The target is an archaeal KEOPS complex Pcc1-like subunit: MKKAKIEIVFDCEEEAKLVENSVKPEVRDNVPKSKVGMQRESNLLFLFIESEDVSSLRAACNSYLKWVDTVIRLRREMENLRKTTSL

The starting nanobody, numbered sequentially along its chain: QVQLAETGGGLVQPGGARTLSCAASESVEFFEAMGWYRQAPGKPRELVAEIKPSGSTTYGDSLKGRFTISRDNAANTVNLQMNNLAPEDTALYYCNAKKPFVTEPDEYWGQGTQVTVSS

Co-folded model of the target and the binder:
Amino acid sequence: MKKAKIEIVFDCEEEAKLVENSVKPEVRDNVPKSKVGMQRESNLLFLFIESEDVSSLRAACNSYLKWVDTVIRLRREMENLRKTTSL
Amino acid sequence: QVQLAETGGGLVQPGGARTLSCAASESVEFFEAMGWYRQAPGKPRELVAEIKPSGSTTYGDSLKGRFTISRDNAANTVNLQMNNLAPEDTALYYCNAKKPFVTEPDEYWGQGTQVTVSS
Repeated sequence: MKKAKIEIVFDCEEEAKLVENSVKPEVRDNVPKSKVGMQRESNLLFLFIESEDVSSLRAACNSYLKWVDTVIRLRREMENLRKTTSL
Repeated sequence: QVQLAETGGGLVQPGGARTLSCAASESVEFFEAMGWYRQAPGKPRELVAEIKPSGSTTYGDSLKGRFTISRDNAANTVNLQMNNLAPEDTALYYCNAKKPFVTEPDEYWGQGTQVTVSS
């Protein structure tokens, strides 16, 4: 059994809440051979990952970090579009 | 399977101090929360203190700032410093650990350690 704990520090609580809600393990619990948990504390997001082996651990970490990145990029693109439209 | 082992219980004089320690069979950093609960005879089990991954702590309402929880990652323990003990603090003290998994959101309990404050 291989384990990882990832702490992601966001700029603000609102951003951390958005990511937490978007990536919540209950909704996205489909990574093979791994258990994933998530907990937010203010602007901090903790990912807990347990996997059968190192290869599965790497895949789970990559999948979740990719989902986090996707959520953040979409938020920033939506904010940029709103600002451009206002001009 | 997580195992929790409490130490530090025993008989103590009123006004005295005592430190309880909880050793875990897994890293204490890999729990969503760890903490201490207590149960006095004829009363329900109640929260004493809880510590989260960030180091954030929560205490039971009736403790009046007399108790301090801490996590020692090097020793792999979660500790409860109890000060100014009174007879009403007499109870069986349990270590608790909560796993952060959606599909297996398990709670683990120690066997408990008795703290007895003589009147």

All structures and outcomes here are computed, so "better" reflects a predicted interface and never a measured affinity.

We begin in CDR2 with S54->K. This serine hydrogen-bonds to the target's E41 and rests against its F46. Predicted affinity falls sharply, and no reliable binding pose emerges. Lysine might seem a natural partner for glutamate, but it is probably too long for this spot.

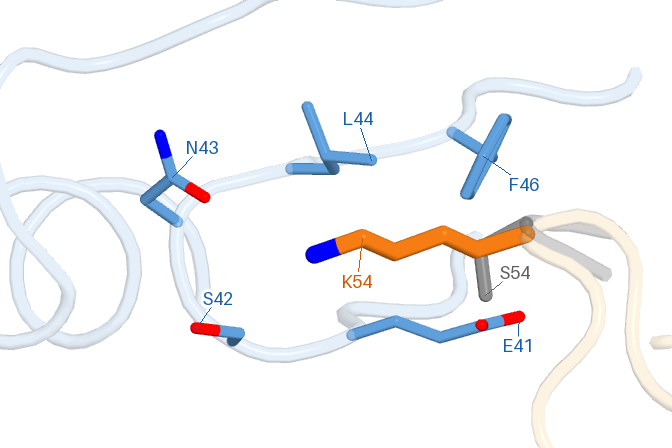
S54->K near target E41, L44 and F46, with the old side chain gray, the new one orange and target residues blue. Here and below, any dashes link polar atoms that lie close in one sampled model; the text goes by what most predictions agree on, which may be fewer bonds.

Next door, P53->L replaces a proline that lies against target F46 and F48. The variant underperforms in silico. Leucine keeps both contacts and also reaches target K5, so the proline's compact, rigid shape may matter more than added contact.

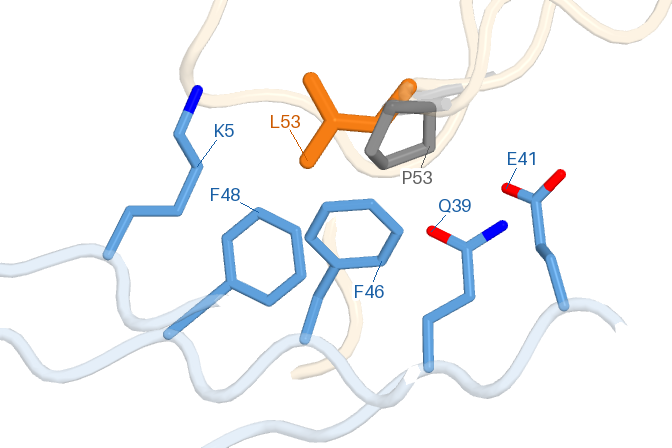
P53->L beside target K5, F46 and F48.

S54->Y puts an aromatic ring in place of the serine bonded to target E41. This is expected to be a much weaker binder, and it cannot be placed with confidence. Lysine and tyrosine differ chemically but are both large, which suggests limited room.

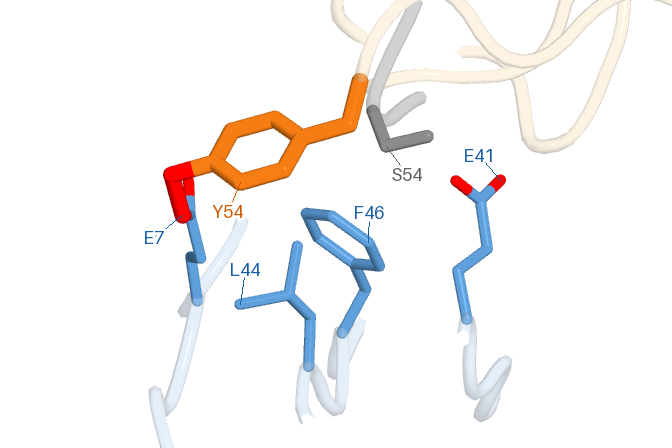
S54->Y with target E7, E41, L44 and F46.

Now we combine E32->N, T58->N and F101->W. In CDR1, E32 leans on target Q39, while T58 makes no lasting contact. In CDR3, F101 covers target K35, V36, F48 and E50. The modelled interface improves, and this variant becomes the template. N32 hydrogen-bonds to Q39 and touches F48, W101 adds G37, and N58 stays out of contact. An amide partner for glutamine and a broader ring over the strands are both plausible gains, though we cannot divide the credit.

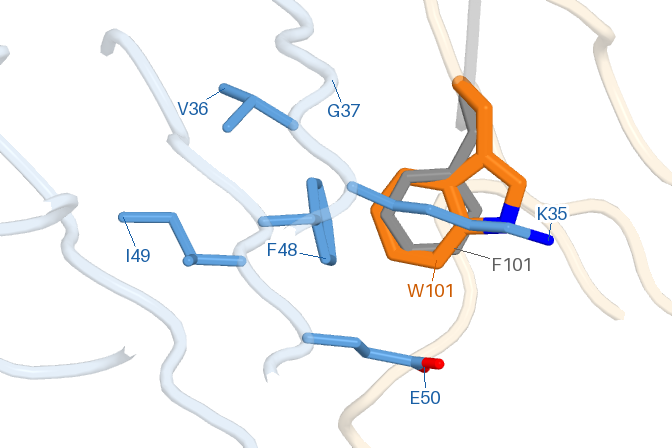
F101->W among target K35, V36, G37, F48 and E50.

On that template come E26->D, K52->R and P53->W. The binder's E26 forms a salt bridge with target K3, K52 touches target E41, and P53 sits on F46 and F48. Predicted affinity falls steeply. D26 keeps the bridge, R52 bonds to Q39 and E41, and W53 spreads toward L44 but leaves F48. Meanwhile, N32 loses its hydrogen bonds to Q39, and S54 its backbone hydrogen bond to E41. The bulkier loop may be displacing well-fitted contacts.

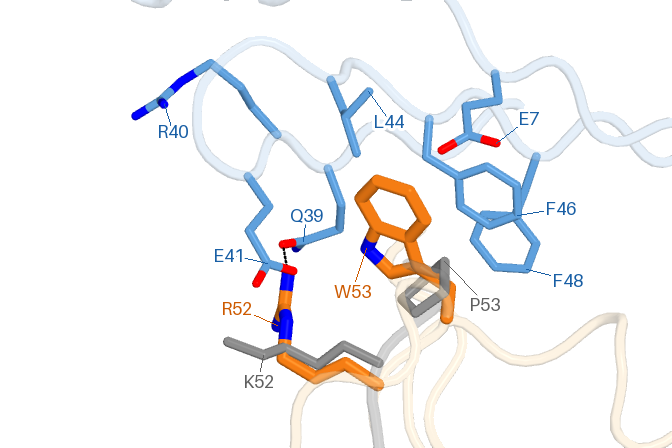
P53->W and K52->R near target Q39, E41, L44, F46 and F48.

N32->Y exchanges the asparagine that hydrogen-bonds to target Q39. The mutation is expected to reduce affinity. Tyrosine still lies against Q39 and F48, but those hydrogen bonds vanish, suggesting that they contribute something packing cannot replace.

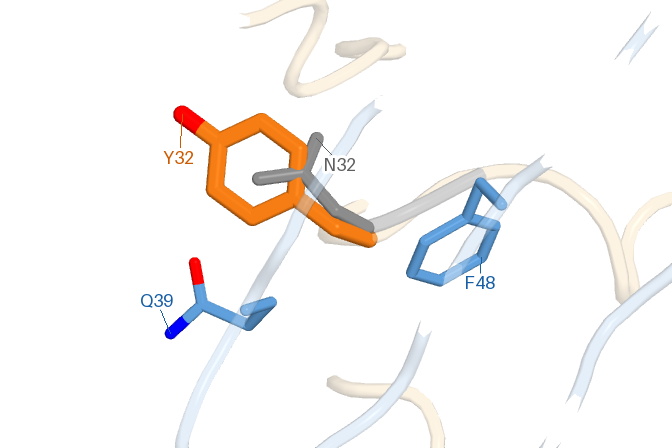
N32->Y with target Q39 and F48.

In CDR3, P100->S changes a proline resting on target G37 and F48. Predicted affinity is essentially unchanged, and we keep the template. Serine only grazes target G37, M38 and Q39, so the proline's packing appears dispensable.

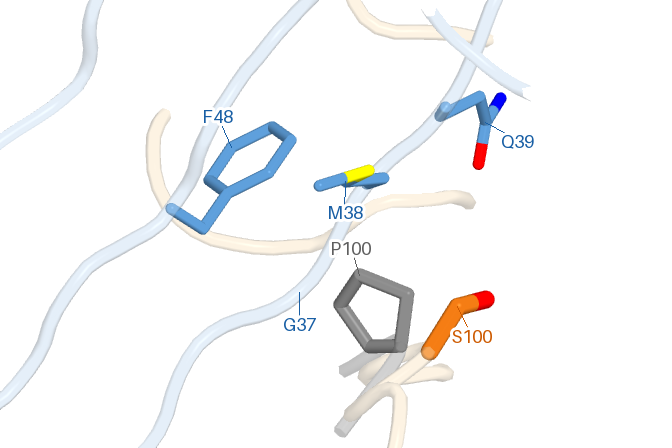
P100->S beside target G37, M38, Q39 and F48.

The next variant carries K52->R, K99->R and P100->Y. K52 touches target E41, K99 pairs with target E50, and P100 lies over G37 and F48. The modelled interface deteriorates. Both arginines preserve the lysines' contacts, whereas Y100 packs against Q39 instead. Tyrosine may be too large here, although any of the mutations could be responsible.

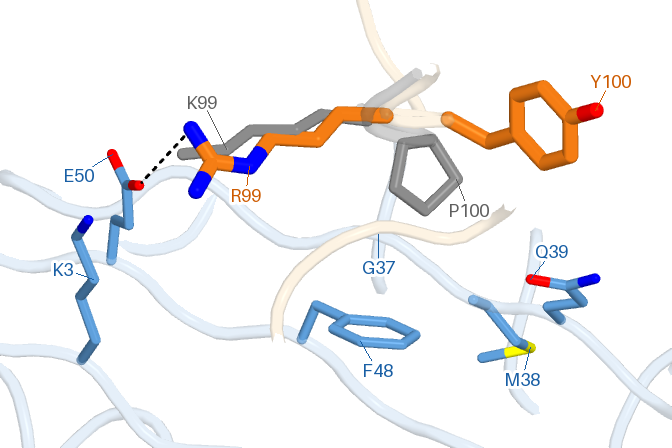
P100->Y and K99->R with target K3, G37, Q39, F48 and E50.

F31->D alters a CDR1 residue that merely brushes target F48. Predicted affinity falls a long way, with no dependable pose. So light a contact does not explain this. Perhaps the phenylalanine supports the loop from within, which a charged aspartate would do poorly.

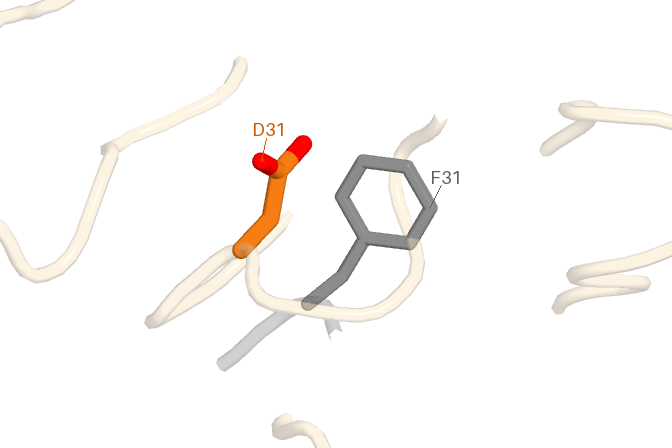
F31->D, with no target residue close enough to be drawn.

Then we have E26->V, P53->A and D106->G. The binder's E26 pairs with target K3, P53 contacts F46 and F48, and D106 just reaches target K35. This is expected to be a weaker binder. V26 cannot form the salt bridge, A53 retains only F46, and G106 has no stable contact. The bridge from binder K99 to target E50 disappears too, so lost charge pairing and thinner packing may both contribute.

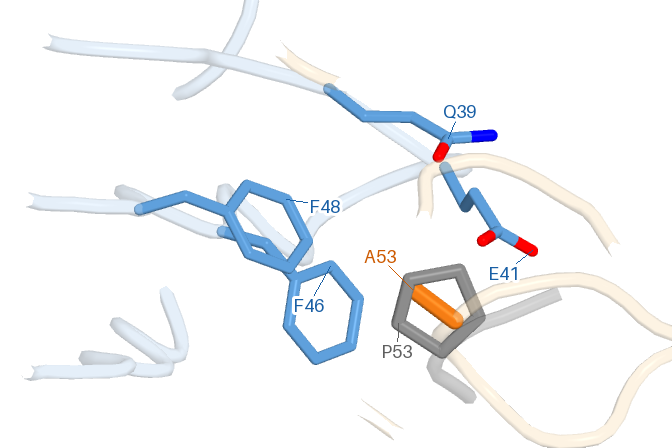
P53->A near target Q39, E41, F46 and F48.

V102->F enlarges a CDR3 valine that touches the target's P25 and E26 and makes a backbone-to-backbone hydrogen bond with its V36. The variant outperforms in silico and is our new template. Phenylalanine keeps that bond and now packs against target V36, G37, M38 and the helix residue Y64. The ring probably fills a hydrophobic space between strand and helix that valine could not reach.

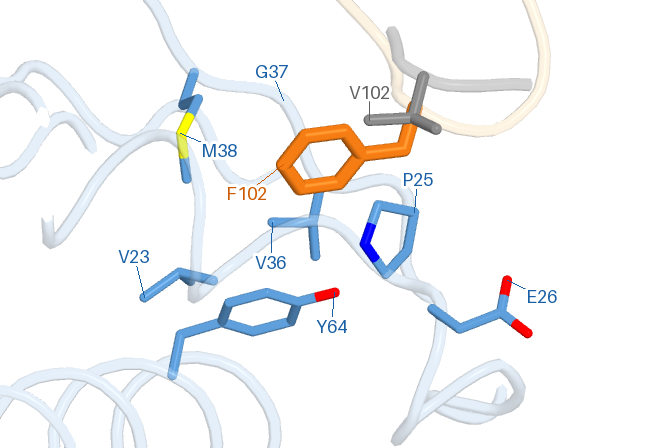
V102->F among target V23, P25, E26, V36, G37, M38 and Y64.

F102->P swaps out that ring, which spans target V36 to M38 and Y64. Predicted affinity falls. Proline hardly meets V36, and the backbone hydrogen bond is gone. Its lack of a backbone NH and its short reach could each account for the loss.

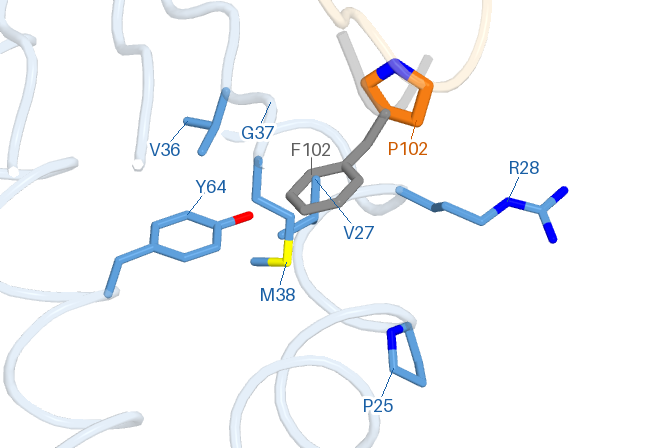
F102->P with target V36, G37, M38 and Y64.

We turn to F30->I, K52->Y and P53->W together. F30 lies along target K3, A4 and K5, K52 touches E41, and P53 rests on F46 and F48. The variant underperforms badly in silico and yields no trustworthy pose. Tryptophan at 53 is again a suspect, but it is not tested alone.

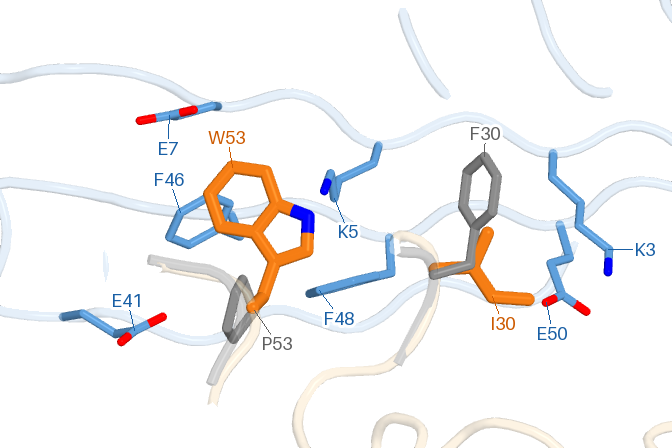
P53->W and F30->I, laid onto the template's pose, near target K3, K5, E41, F46 and F48.

Another combination is F30->N, W101->K and D106->S. F30 covers target K3 to K5, and W101 covers K35, V36, F48, I49 and E50. In this template, D106 forms a salt bridge with K35. These mutations are expected to reduce affinity greatly, and the pose is uncertain. They remove two aromatic surfaces and a charge pair while putting a lysine near target K35, all plausibly costly.

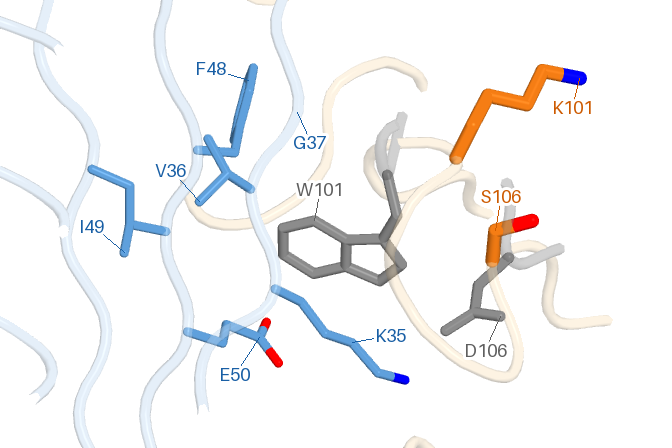
W101->K and D106->S, laid onto the template's pose, with target K35, V36, F48, I49 and E50.

P53->Y, by itself, replaces the proline on target F46 and F48. The modelled interface deteriorates severely. Tyrosine touches both and adds K5, but binder F30 loses target A4, and S54 loses its backbone hydrogen bond to E41. The ring likely pushes its neighbours out of position.

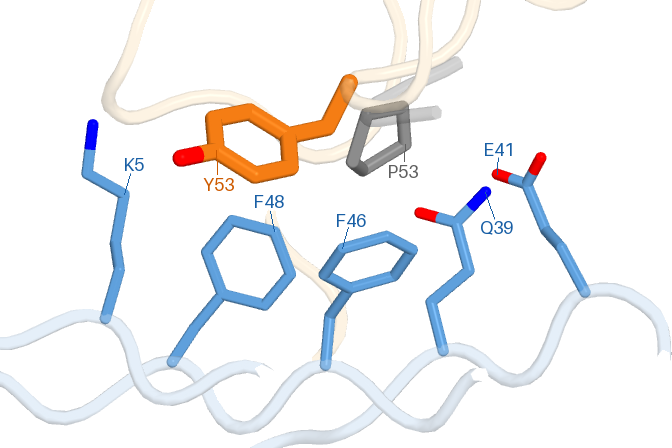
P53->Y beside target K5, E41, F46 and F48.

F102->W enlarges the ring that sits against target M38 and Y64. Predicted affinity falls dramatically, and no convincing pose is found. A space that suits phenylalanine may be too tight for tryptophan.

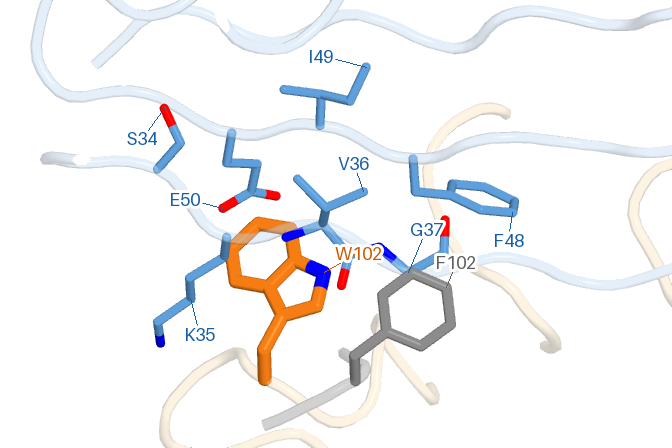
F102->W, laid onto the template's pose, near target K35, V36, G37 and F48.

F30->I, now alone, changes the ring lying along target K3, A4 and K5. It is expected to be a weaker binder. Isoleucine leaves that stretch and only skims F48 and E50. Being hydrophobic is apparently not enough, and a flat ring may better cover the backbone and the lysines' carbon chains.

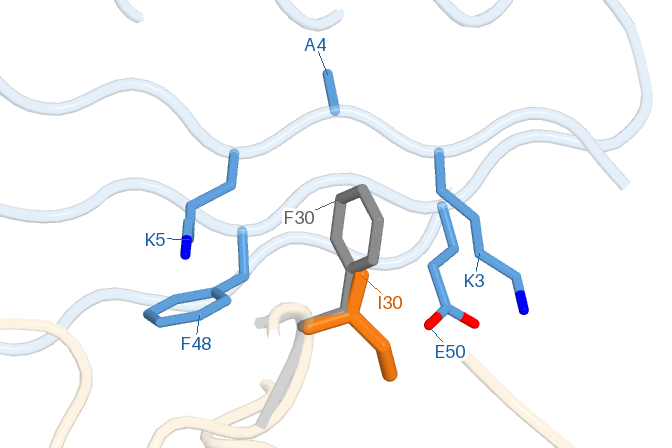
F30->I with target K3, A4, K5, F48 and E50.

Consider E26->R, F31->L and P100->R. The binder's E26 pairs with target K3, F31 brushes F48, and P100 contacts G37, M38 and F48. Predicted affinity falls heavily, with no credible pose. Arginine at 26 could repel K3, though the other mutations may share the blame.

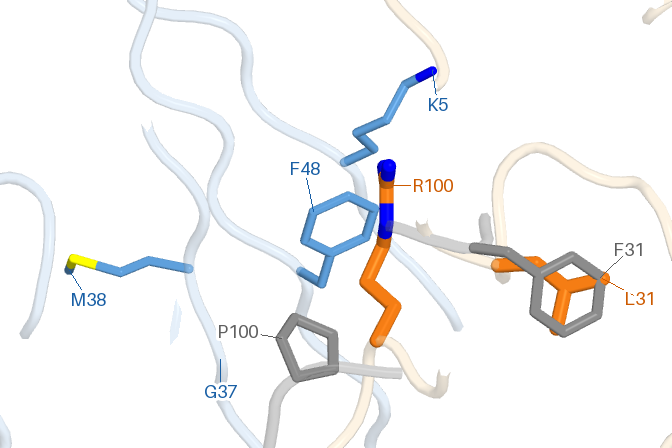
P100->R and F31->L, laid onto the template's pose, near target K5, G37, M38 and F48.

The best design therefore carries E32->N, T58->N, F101->W and V102->F. It has a confidently modelled interface and is expected to be a much stronger binder than the start.

Its sequence is: QVQLAETGGGLVQPGGARTLSCAASESVEFFNAMGWYRQAPGKPRELVAEIKPSGSTNYGDSLKGRFTISRDNAANTVNLQMNNLAPEDTALYYCNAKKPWFTEPDEYWGQGTQVTVSS

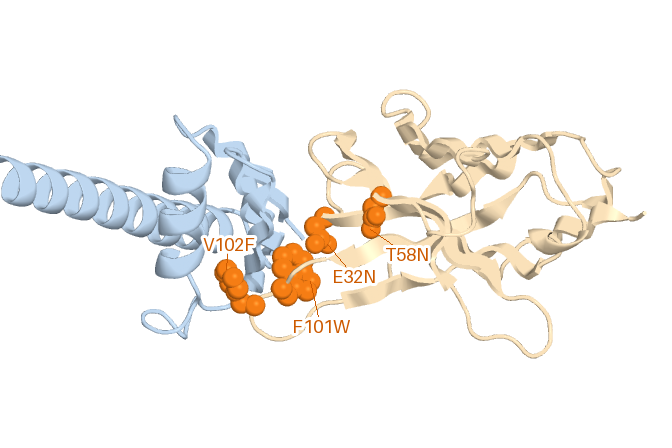
The final complex, with the target pale blue, the binder pale orange and the side chains that differ from the start as orange spheres.

So what does this target want? The predictions favor aromatic rings of the right size against its strands: binder F30 along K3 to K5, W101 over K35 and F48, and F102 reaching M38 and Y64 while keeping its backbone bond to V36. They also favor compact residues, with N32 hydrogen-bonding to target Q39, P53 on F46 and F48, and S54 bonding to E41. Binder E26, K99 and D106 complement target K3, E50 and K35, though none is tested alone. Position 100 tolerates serine, and F31 is best retained despite its slight contact. The predictions argue against bulk at 53 or 54, tyrosine at 32, aspartate at 31, isoleucine at 30, and proline or tryptophan at 102.